# Mutating a nanobody against a Thalassovita diguanylate cyclase

Target, a diguanylate cyclase from Thalassovita: MNTQDMRAELNDALGRHAAWKIRLREAAISKETDLPVDMIKRDDCCKFGKWLQALPAETRNSTEAQTVQDLHAKFHSVAGNVAEQIAAGQIDGALAALDGQVYKTSSDSLARAVTHWRTSLHR

Starting nanobody, numbered sequentially along the chain: QVQLVESGGGLVQAGGSLRLSCAASGRLSSRYVVGWFRQAPGKERDIVAAITLGSGSTYYADSVKGRFTISRDNAKNTVYLQMNSLKPEDTAVYYCNASELFSGPGGDTESWGQGTQVTVSS

Folding the sequences together gives this model.
Amino acid sequence: MNTQDMRAELNDALGRHAAWKIRLREAAISKETDLPVDMIKRDDCCKFGKWLQALPAETRNSTEAQTVQDLHAKFHSVAGNVAEQIAAGQIDGALAALDGQVYKTSSDSLARAVTHWRTSLHR
Amino acid sequence: QVQLVESGGGLVQAGGSLRLSCAASGRLSSRYVVGWFRQAPGKERDIVAAITLGSGSTYYADSVKGRFTISRDNAKNTVYLQMNSLKPEDTAVYYCNASELFSGPGGDTESWGQGTQVTVSS
């Protein structure tokens, strides 16, 4: 896979994961209790997670890739805990979590790591 | 499945305004997030703004906050991006994306438009 294709996928992933916050907010507002919580918690069910798993081992084992994989899993755990609250009917708690520091930190850390990896691919 | 057509791009001087439209071929459920992305020459495609079709919750990239406004008209199956105080660095092809996130075991589905060019001259 060439570096241009990797940079494109990394950038699309940034946008897709940025949209998760407003999608989870919509689910909370609409009281969508049939969310696939277990799938949301997993880092290998989304398009980016599947893409990461399909990368050659040499690429997946780089420092930048390992950091992104770790932070991506942490983001999914945080997002999945919000989804779990929504599915349990704990709407006020879910909305507070979406606006809270834990969600913000996990989302921002993932975005920074993806951006760092993308930048490193220019060489 | 869903087809998206962007329109409203063009050439504008810095400080000017444009409104982009993204028309969908059919109704999108409240589970869709519609976003605008842009790709400048030689750069990757970045998210600009996004909106949920149900409640209208919005997201904006830091670089456009206060200048751009995303909105929807569900009766017309259309999402708009109002771009004010345009700068040369806003020059890009703007793409519409519709994603049905958390749609079940088959994973997420998404559709991209073909893009509309925005050029901001100094």
């Amino acid at each position: 896979m060439n570096t241009q294709d990797m940079r494109a996928e990394l950038n699309d992933a940034l946008g897709r994961h940025a949209a998760w916050k407003i999608r989870l907010r919509e689910a909370a507002i609409s009281k969508e209790t049939d969310l696939p919580v277990d799938m949301i918690k997993r880092d290998d069910c989304c398009k980016f997670g599947k893409w990461l798993q399909a990368l050659p081992a040499e690429t997946r084992n780089s420092t930048e890739a390992q950091t992104v994989q770790d932070l991506h899993a942490k983001f999914h755990s945080v997002a999945g805990n919000v989804a779990e609250q929504i599915a349990a009917g704990q709407i006020d708690g879910a909305l507070a979590a979406l606006d809270g520091q834990v969600y913000k930190t996990s989302s921002d850390s993932l975005a920074r790591a993806v951006t760092h990896w993308r930048t490193s691919l220019h060489r | 499945q869903v087809q998206l057509v962007e329109s409203g791009g063009g050439l504008v001087q810095a400080g000017g305004s444009l409104r982009l439209s993204c028309a969908a071929s059919g109704r999108l459920s409240s589970r869709y997030v519609v976003g605008w992305f842009r790709q400048a020459p030689g750069k990757e495609r970045d998210i600009v703004a996004a909106i949920t079709l149900g409640s209208g919750s919005t997201y904006y990239a830091d670089s456009v906050k206060g200048r751009f406004t995303i909105s929807r008209d569900n009766a017309k199956n259309t999402v708009y991006l109002q771009m004010n105080s345009l700068k040369p660095e806003d020059t890009a092809v703007y793409y519409c994306n519709a994603s049905e996130l958390f749609s079940g075991p088959g994973g997420d589905t998404e559709s991209w438009g073909q893009g509309t060019q925005v050029t901001v001259s100094s």

Every structure, and every gain, loss or neutral effect described here, is a computational estimate rather than a measurement.

## T52L

Swap in T52L and the nanobody is predicted to bind far more weakly. In CDR2, T52 packs against target I22 and E26 and hydrogen-bonds to E26. Leucine keeps only the E26 packing, and the binder shifts, breaking the salt bridge from its framework E44 to target R7. The lost hydroxyl and added bulk may both matter. The starting design remains the running best.

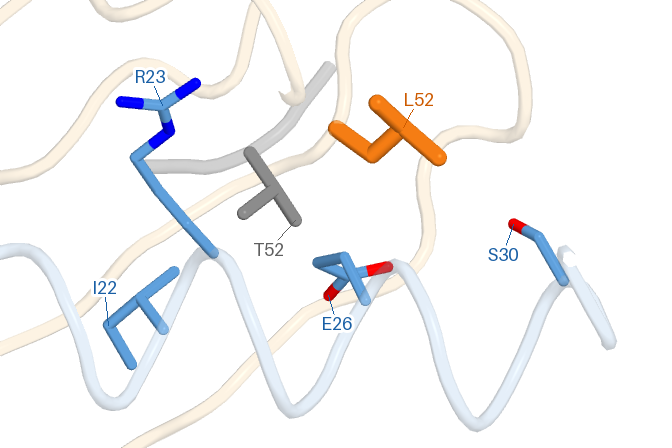
T52L near target I22, R23 and E26, with the old side chain gray, the new one orange and target residues blue. These views use one predicted model apiece and draw its polar contacts as dashes; the text goes by what most predictions agree on, which may be fewer bonds.

## S57T, Y59I and F102Y

Together, S57T, Y59I and F102Y give a far worse predicted binder. Originally, S57 and Y59 in CDR2 rest on target I22, while F102 in CDR3 lies against a largely hydrophobic patch including target L24, L35 and P36. The mutant cannot be placed reliably, so neither its contacts nor the mutation responsible can be identified.

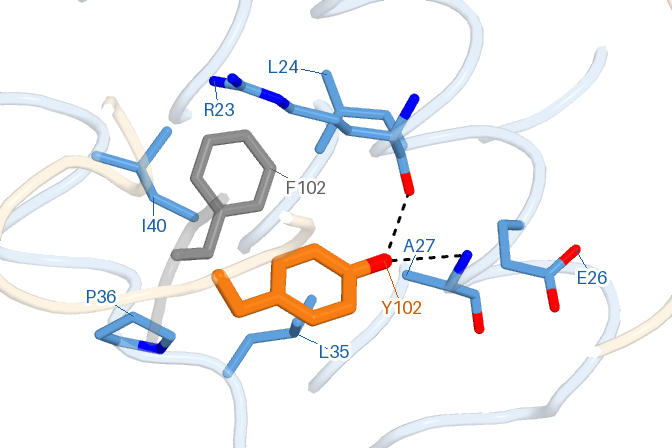
F102Y beside target L24, L35, P36 and I40.

## T52N

Taken on its own, T52N appears to disfavor binding strongly in the prediction. No dependable binding geometry emerges. Asparagine can donate hydrogen bonds, so polarity alone seems insufficient. Given the leucine result, threonine's compact shape and hydroxyl probably suit target I22 and E26 together.

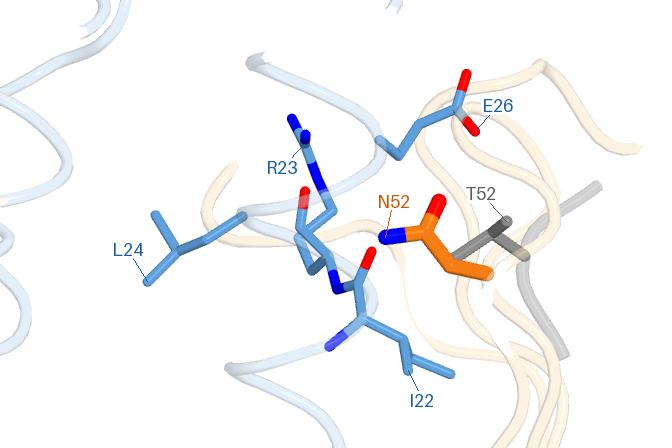
T52N laid onto the earlier design's pose, near target I22 and E26.

## R31S, S55K and L101P

The combination of R31S, S55K and L101P is expected to weaken the complex. In CDR1, serine gives up the contacts of R31 with target R23 and E32. In CDR2, K55 keeps a backbone hydrogen bond to target E26 but loses the side-chain bond and the packing on I29. In CDR3, P101 still touches target R23 but no longer hydrogen-bonds to it through the backbone. The binder also shifts, and these effects cannot be separated.

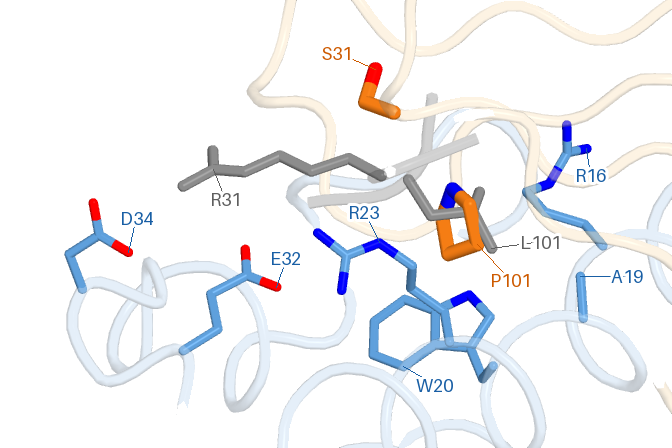
L101P and R31S near target W20, R23 and E32.

## S99D

Relative to the running best, S99D strengthens the predicted association. S99 in CDR3 has no lasting contact with the target, whereas aspartate forms a salt bridge with target R23. Pairing with that positive charge is the likely source of the gain, and this mutant becomes the running best.

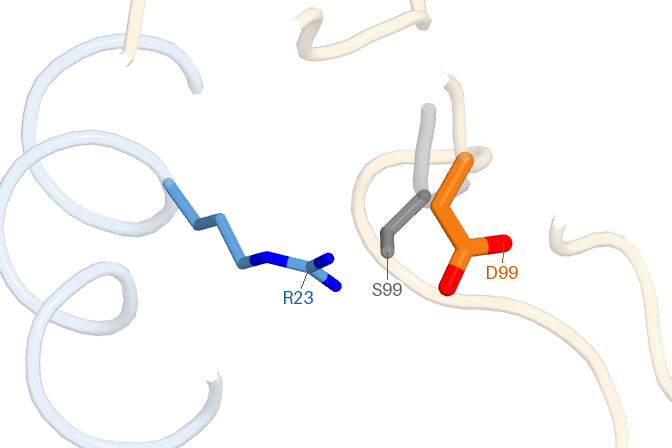
S99D with target R23.

## Y59L

Swap in Y59L and the nanobody is predicted to bind much like the running best. Leucine preserves the packing on target A18 and I22 and adds A19. This nonpolar surface seems to need neither the ring nor the hydroxyl, but without a gain, Y59 stays.

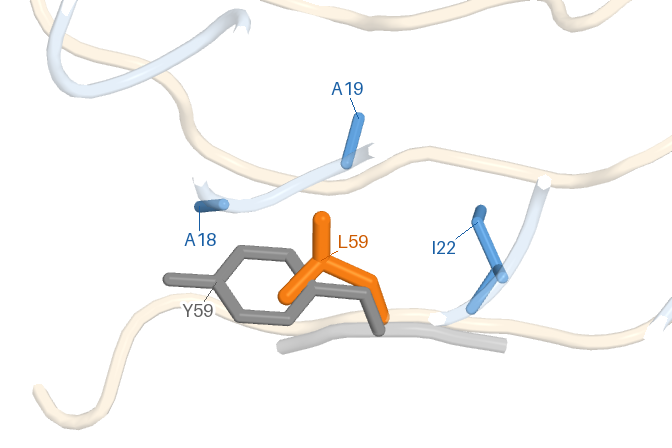
Y59L beside target A18, A19 and I22.

## G54L, S57N and G106V

Combining G54L, S57N and G106V gives a worse predicted binder. In CDR2, L54 packs on target E26, which glycine only grazes, and N57 trades target I22 for R25 and a hydrogen bond to E26. V106 in CDR3 remains peripheral. Losing the I22 contact or the glycines' flexibility could outweigh the new contacts, but no single cause is isolated.

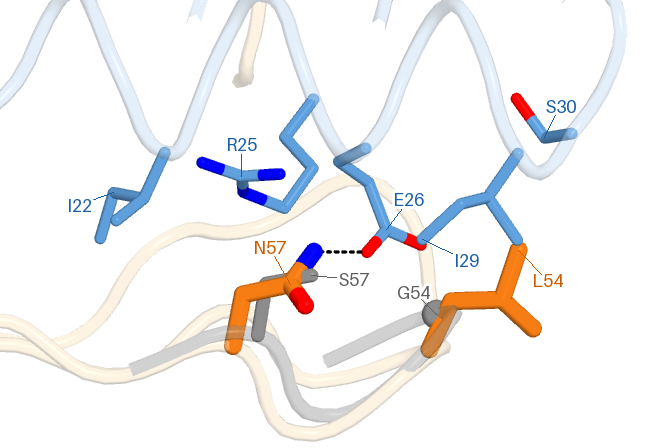
S57N and G54L near target I22, R25 and E26.

## D99Y

By itself, D99Y appears to be binding-neutral in the prediction. Tyrosine abandons the salt bridge to target R23 and packs on R16, while binder R31 regains contact with R23 and binder E100 and L101 lose their backbone bonds to it. The new contacts may offset the losses. D99 is retained.

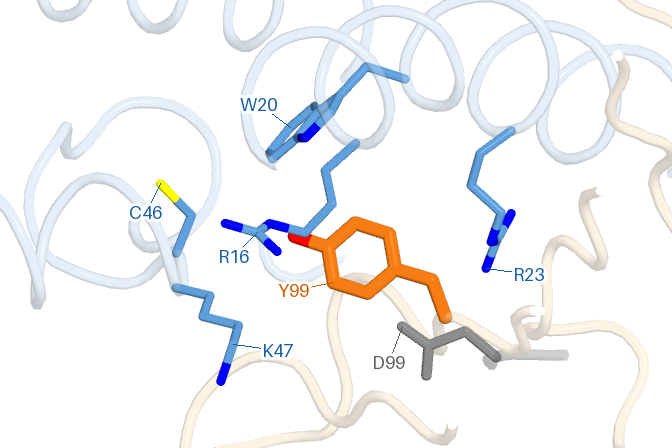
D99Y near target R16 and R23.

## G104A

G104A is expected to strengthen the complex. G104 in CDR3 only brushes target M39, whereas alanine packs on target C45. Nearby, binder S103 gains a backbone hydrogen bond to target R23, and binder F102 and P105 reach target E32 and R16, respectively, although binder E110 loses its salt bridge to target K47. The methyl group may both fill space and steady the loop. The running best now carries S99D and G104A.

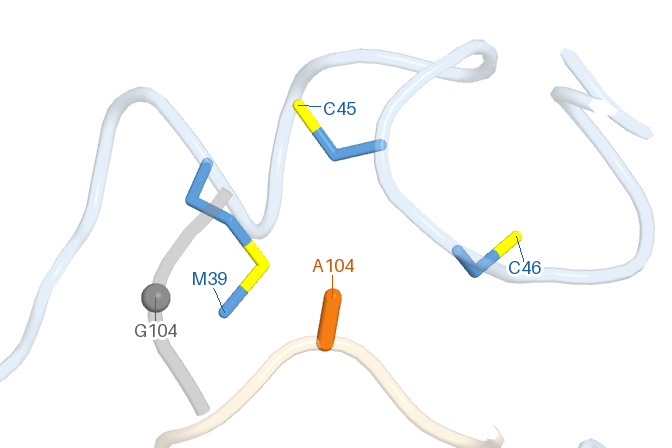
G104A near target M39, C45 and C46, with the old binder laid onto the new pose.

## D99N

Compared with the running best, D99N weakens the predicted association. Asparagine resembles aspartate in size but lacks its charge. The salt bridge to target R23 disappears, leaving a glancing contact with R16, and the binder shifts. Charge probably matters here, and asparagine may be too small to compensate through packing as tyrosine seems to.

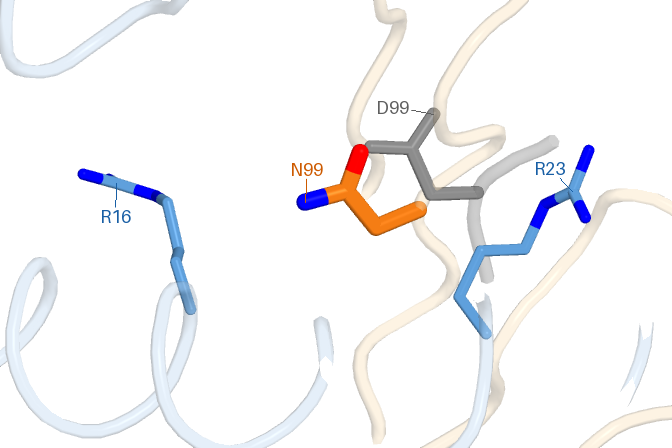
D99N near target R16 and R23.

## A50V

Swap in A50V and the modelled binding becomes weaker. Both side chains at this CDR2 position scarcely reach target I22, yet the mutant loses contacts elsewhere, including binder Y59 on I22 and the bond from binder S103 to target R23. The branched side chain may disturb its neighbors.

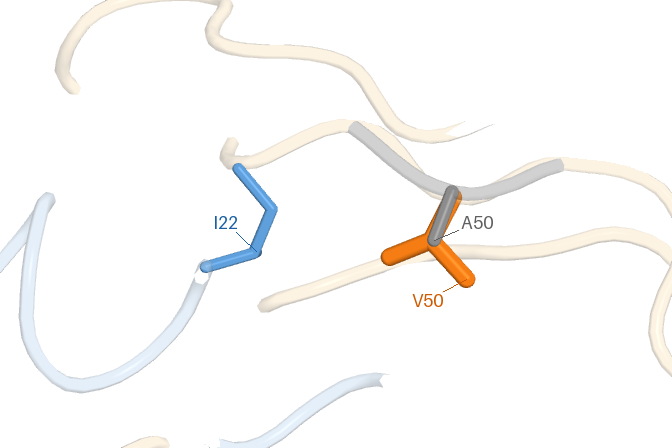
A50V near target I22.

## I51E

I51E gives a worse predicted binder. This CDR2 residue makes only marginal contact with target I22 before and after, so the contacts do not explain the loss. Position 51 commonly faces a nanobody's core, where a charge would be unfavorable.

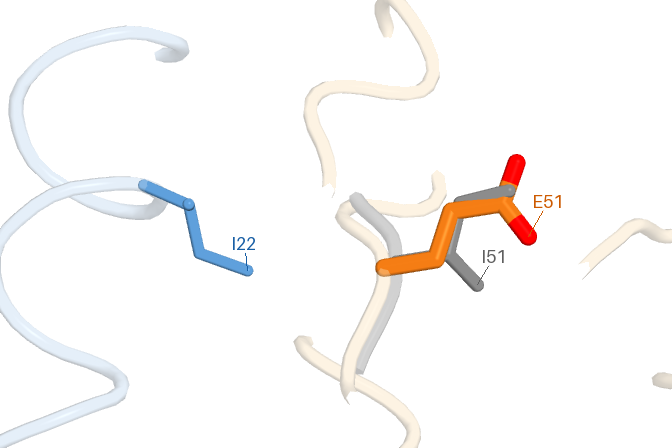
I51E near target I22.

## A50R

Taken alone, A50R is computed to disfavor binding strongly. Unlike alanine, arginine packs on target G15 and A19 and hydrogen-bonds to the G15 backbone. However, the binder shifts, and its D46, I47 and Y59 lose contact with target N11, G15 and A18, respectively. As with valine, extra bulk seems to cost established contacts.

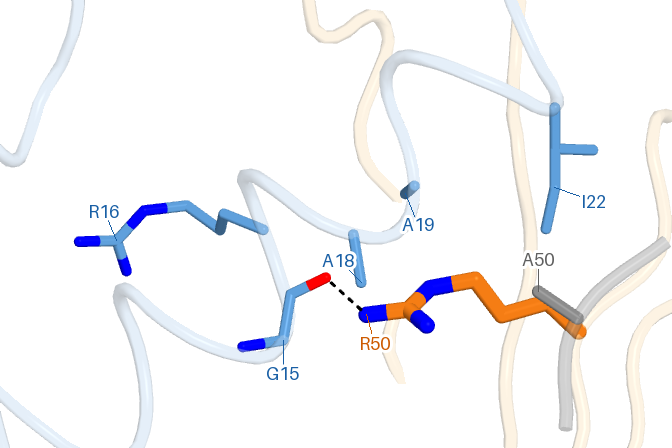
A50R beside target G15, A19 and I22.

## S30Y

S30Y is expected to leave the complex essentially unchanged. Binder position 30, in CDR1, lies at the edge of the interface, and tyrosine comes only fleetingly near target E26, just as serine does.

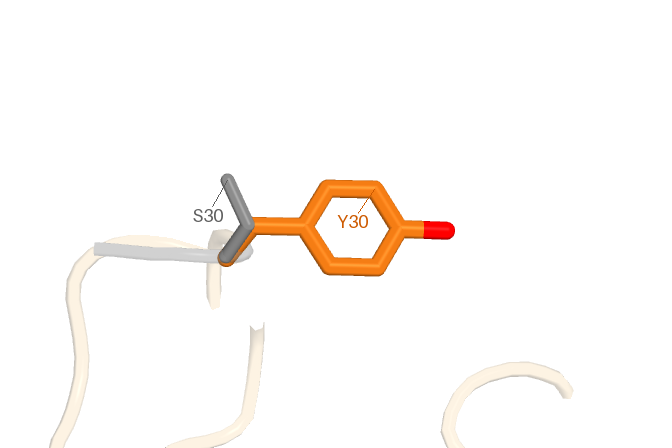
S30Y, with no target residue close enough to be drawn.

## S30E

Relative to the running best, S30E makes little difference to the predicted association. Glutamate also only skims target E26, probably staying too distant for the like charges to matter.

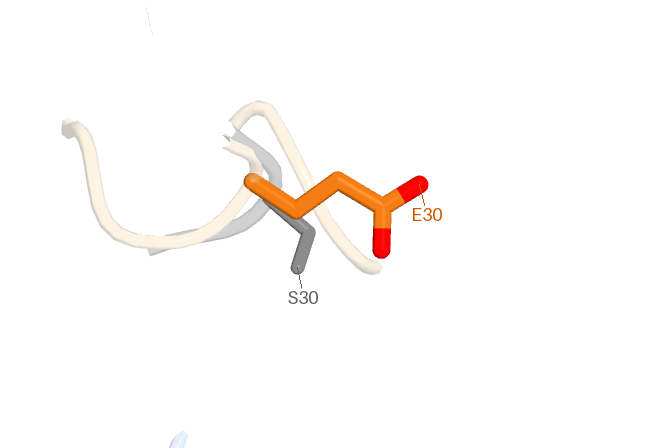
S30E, with no target residue near enough to show.

## S30N

Swap in S30N and predicted binding stays about the same. Asparagine likewise makes no firm contact with target E26. The position seems indifferent to these changes in size and charge, and the binder keeps its serine.

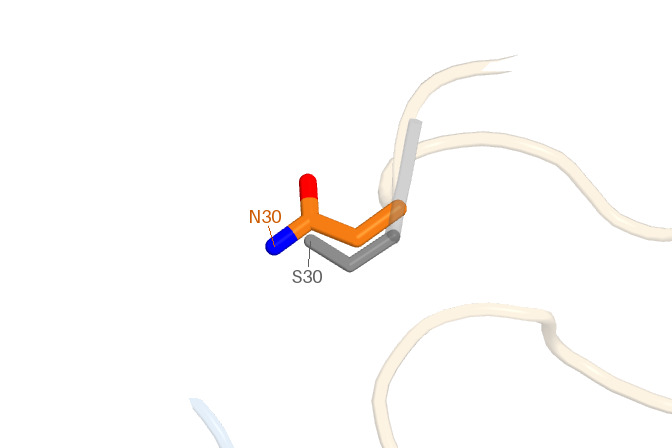
S30N, with no target residue in drawing range.

## R31S, S55H and L101I

Together, R31S, S55H and L101I give a better predicted binder. S31 forfeits the salt bridge to target E32, while I101 preserves leucine's contacts with target R23 and E26. H55 keeps both hydrogen bonds to target E26 and the packing on I29, and adds packing on E26 and target S30. That broader contact is a plausible source of the gain, though it is not tested alone. R31S also occurs in the weaker mutant with S55K and L101P, so its own effect is unresolved. All three mutations are kept.

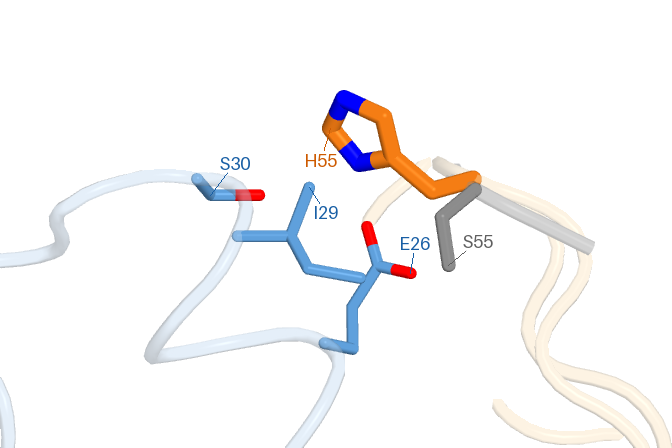
S55H beside target E26, I29 and S30.

## The resulting design

The best design carries R31S, S55H, S99D, L101I and G104A. It is predicted to bind far better than the starting nanobody, with a confidently modelled interface.

Final sequence: QVQLVESGGGLVQAGGSLRLSCAASGRLSSSYVVGWFRQAPGKERDIVAAITLGHGSTYYADSVKGRFTISRDNAKNTVYLQMNSLKPEDTAVYYCNADEIFSAPGGDTESWGQGTQVTVSS

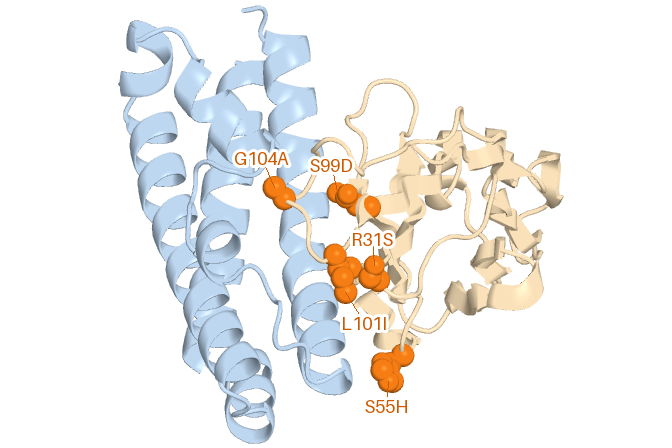
The whole final complex, with the target pale blue, the binder pale orange and side chains that differ from the start as orange spheres.

## What the target asks of a binder

The predictions favor a binder organized around target I22, R23 and E26. R23 is met by an aspartate at binder position 99 and by backbone hydrogen bonds from 100, 101 and 103. Tyrosine at 99 is tolerated, but asparagine is unfavorable. E26 is met by threonine at 52 and, in the best design, histidine at 55, while the surface around I22 accepts tyrosine or leucine at 59.

In CDR3, alanine is favored over glycine at 104, against target M39 and C45, and the best design keeps F102 on target L35 and P36. Framework residues E44, R45 and D46 hold target R7, N11 and D12, although they are never varied.

The predictions argue against replacing binder T52, enlarging A50 or putting a charge at 51, and they show little to gain at position 30. Added contacts tend to be favored when the existing pose and its hydrogen bonds survive.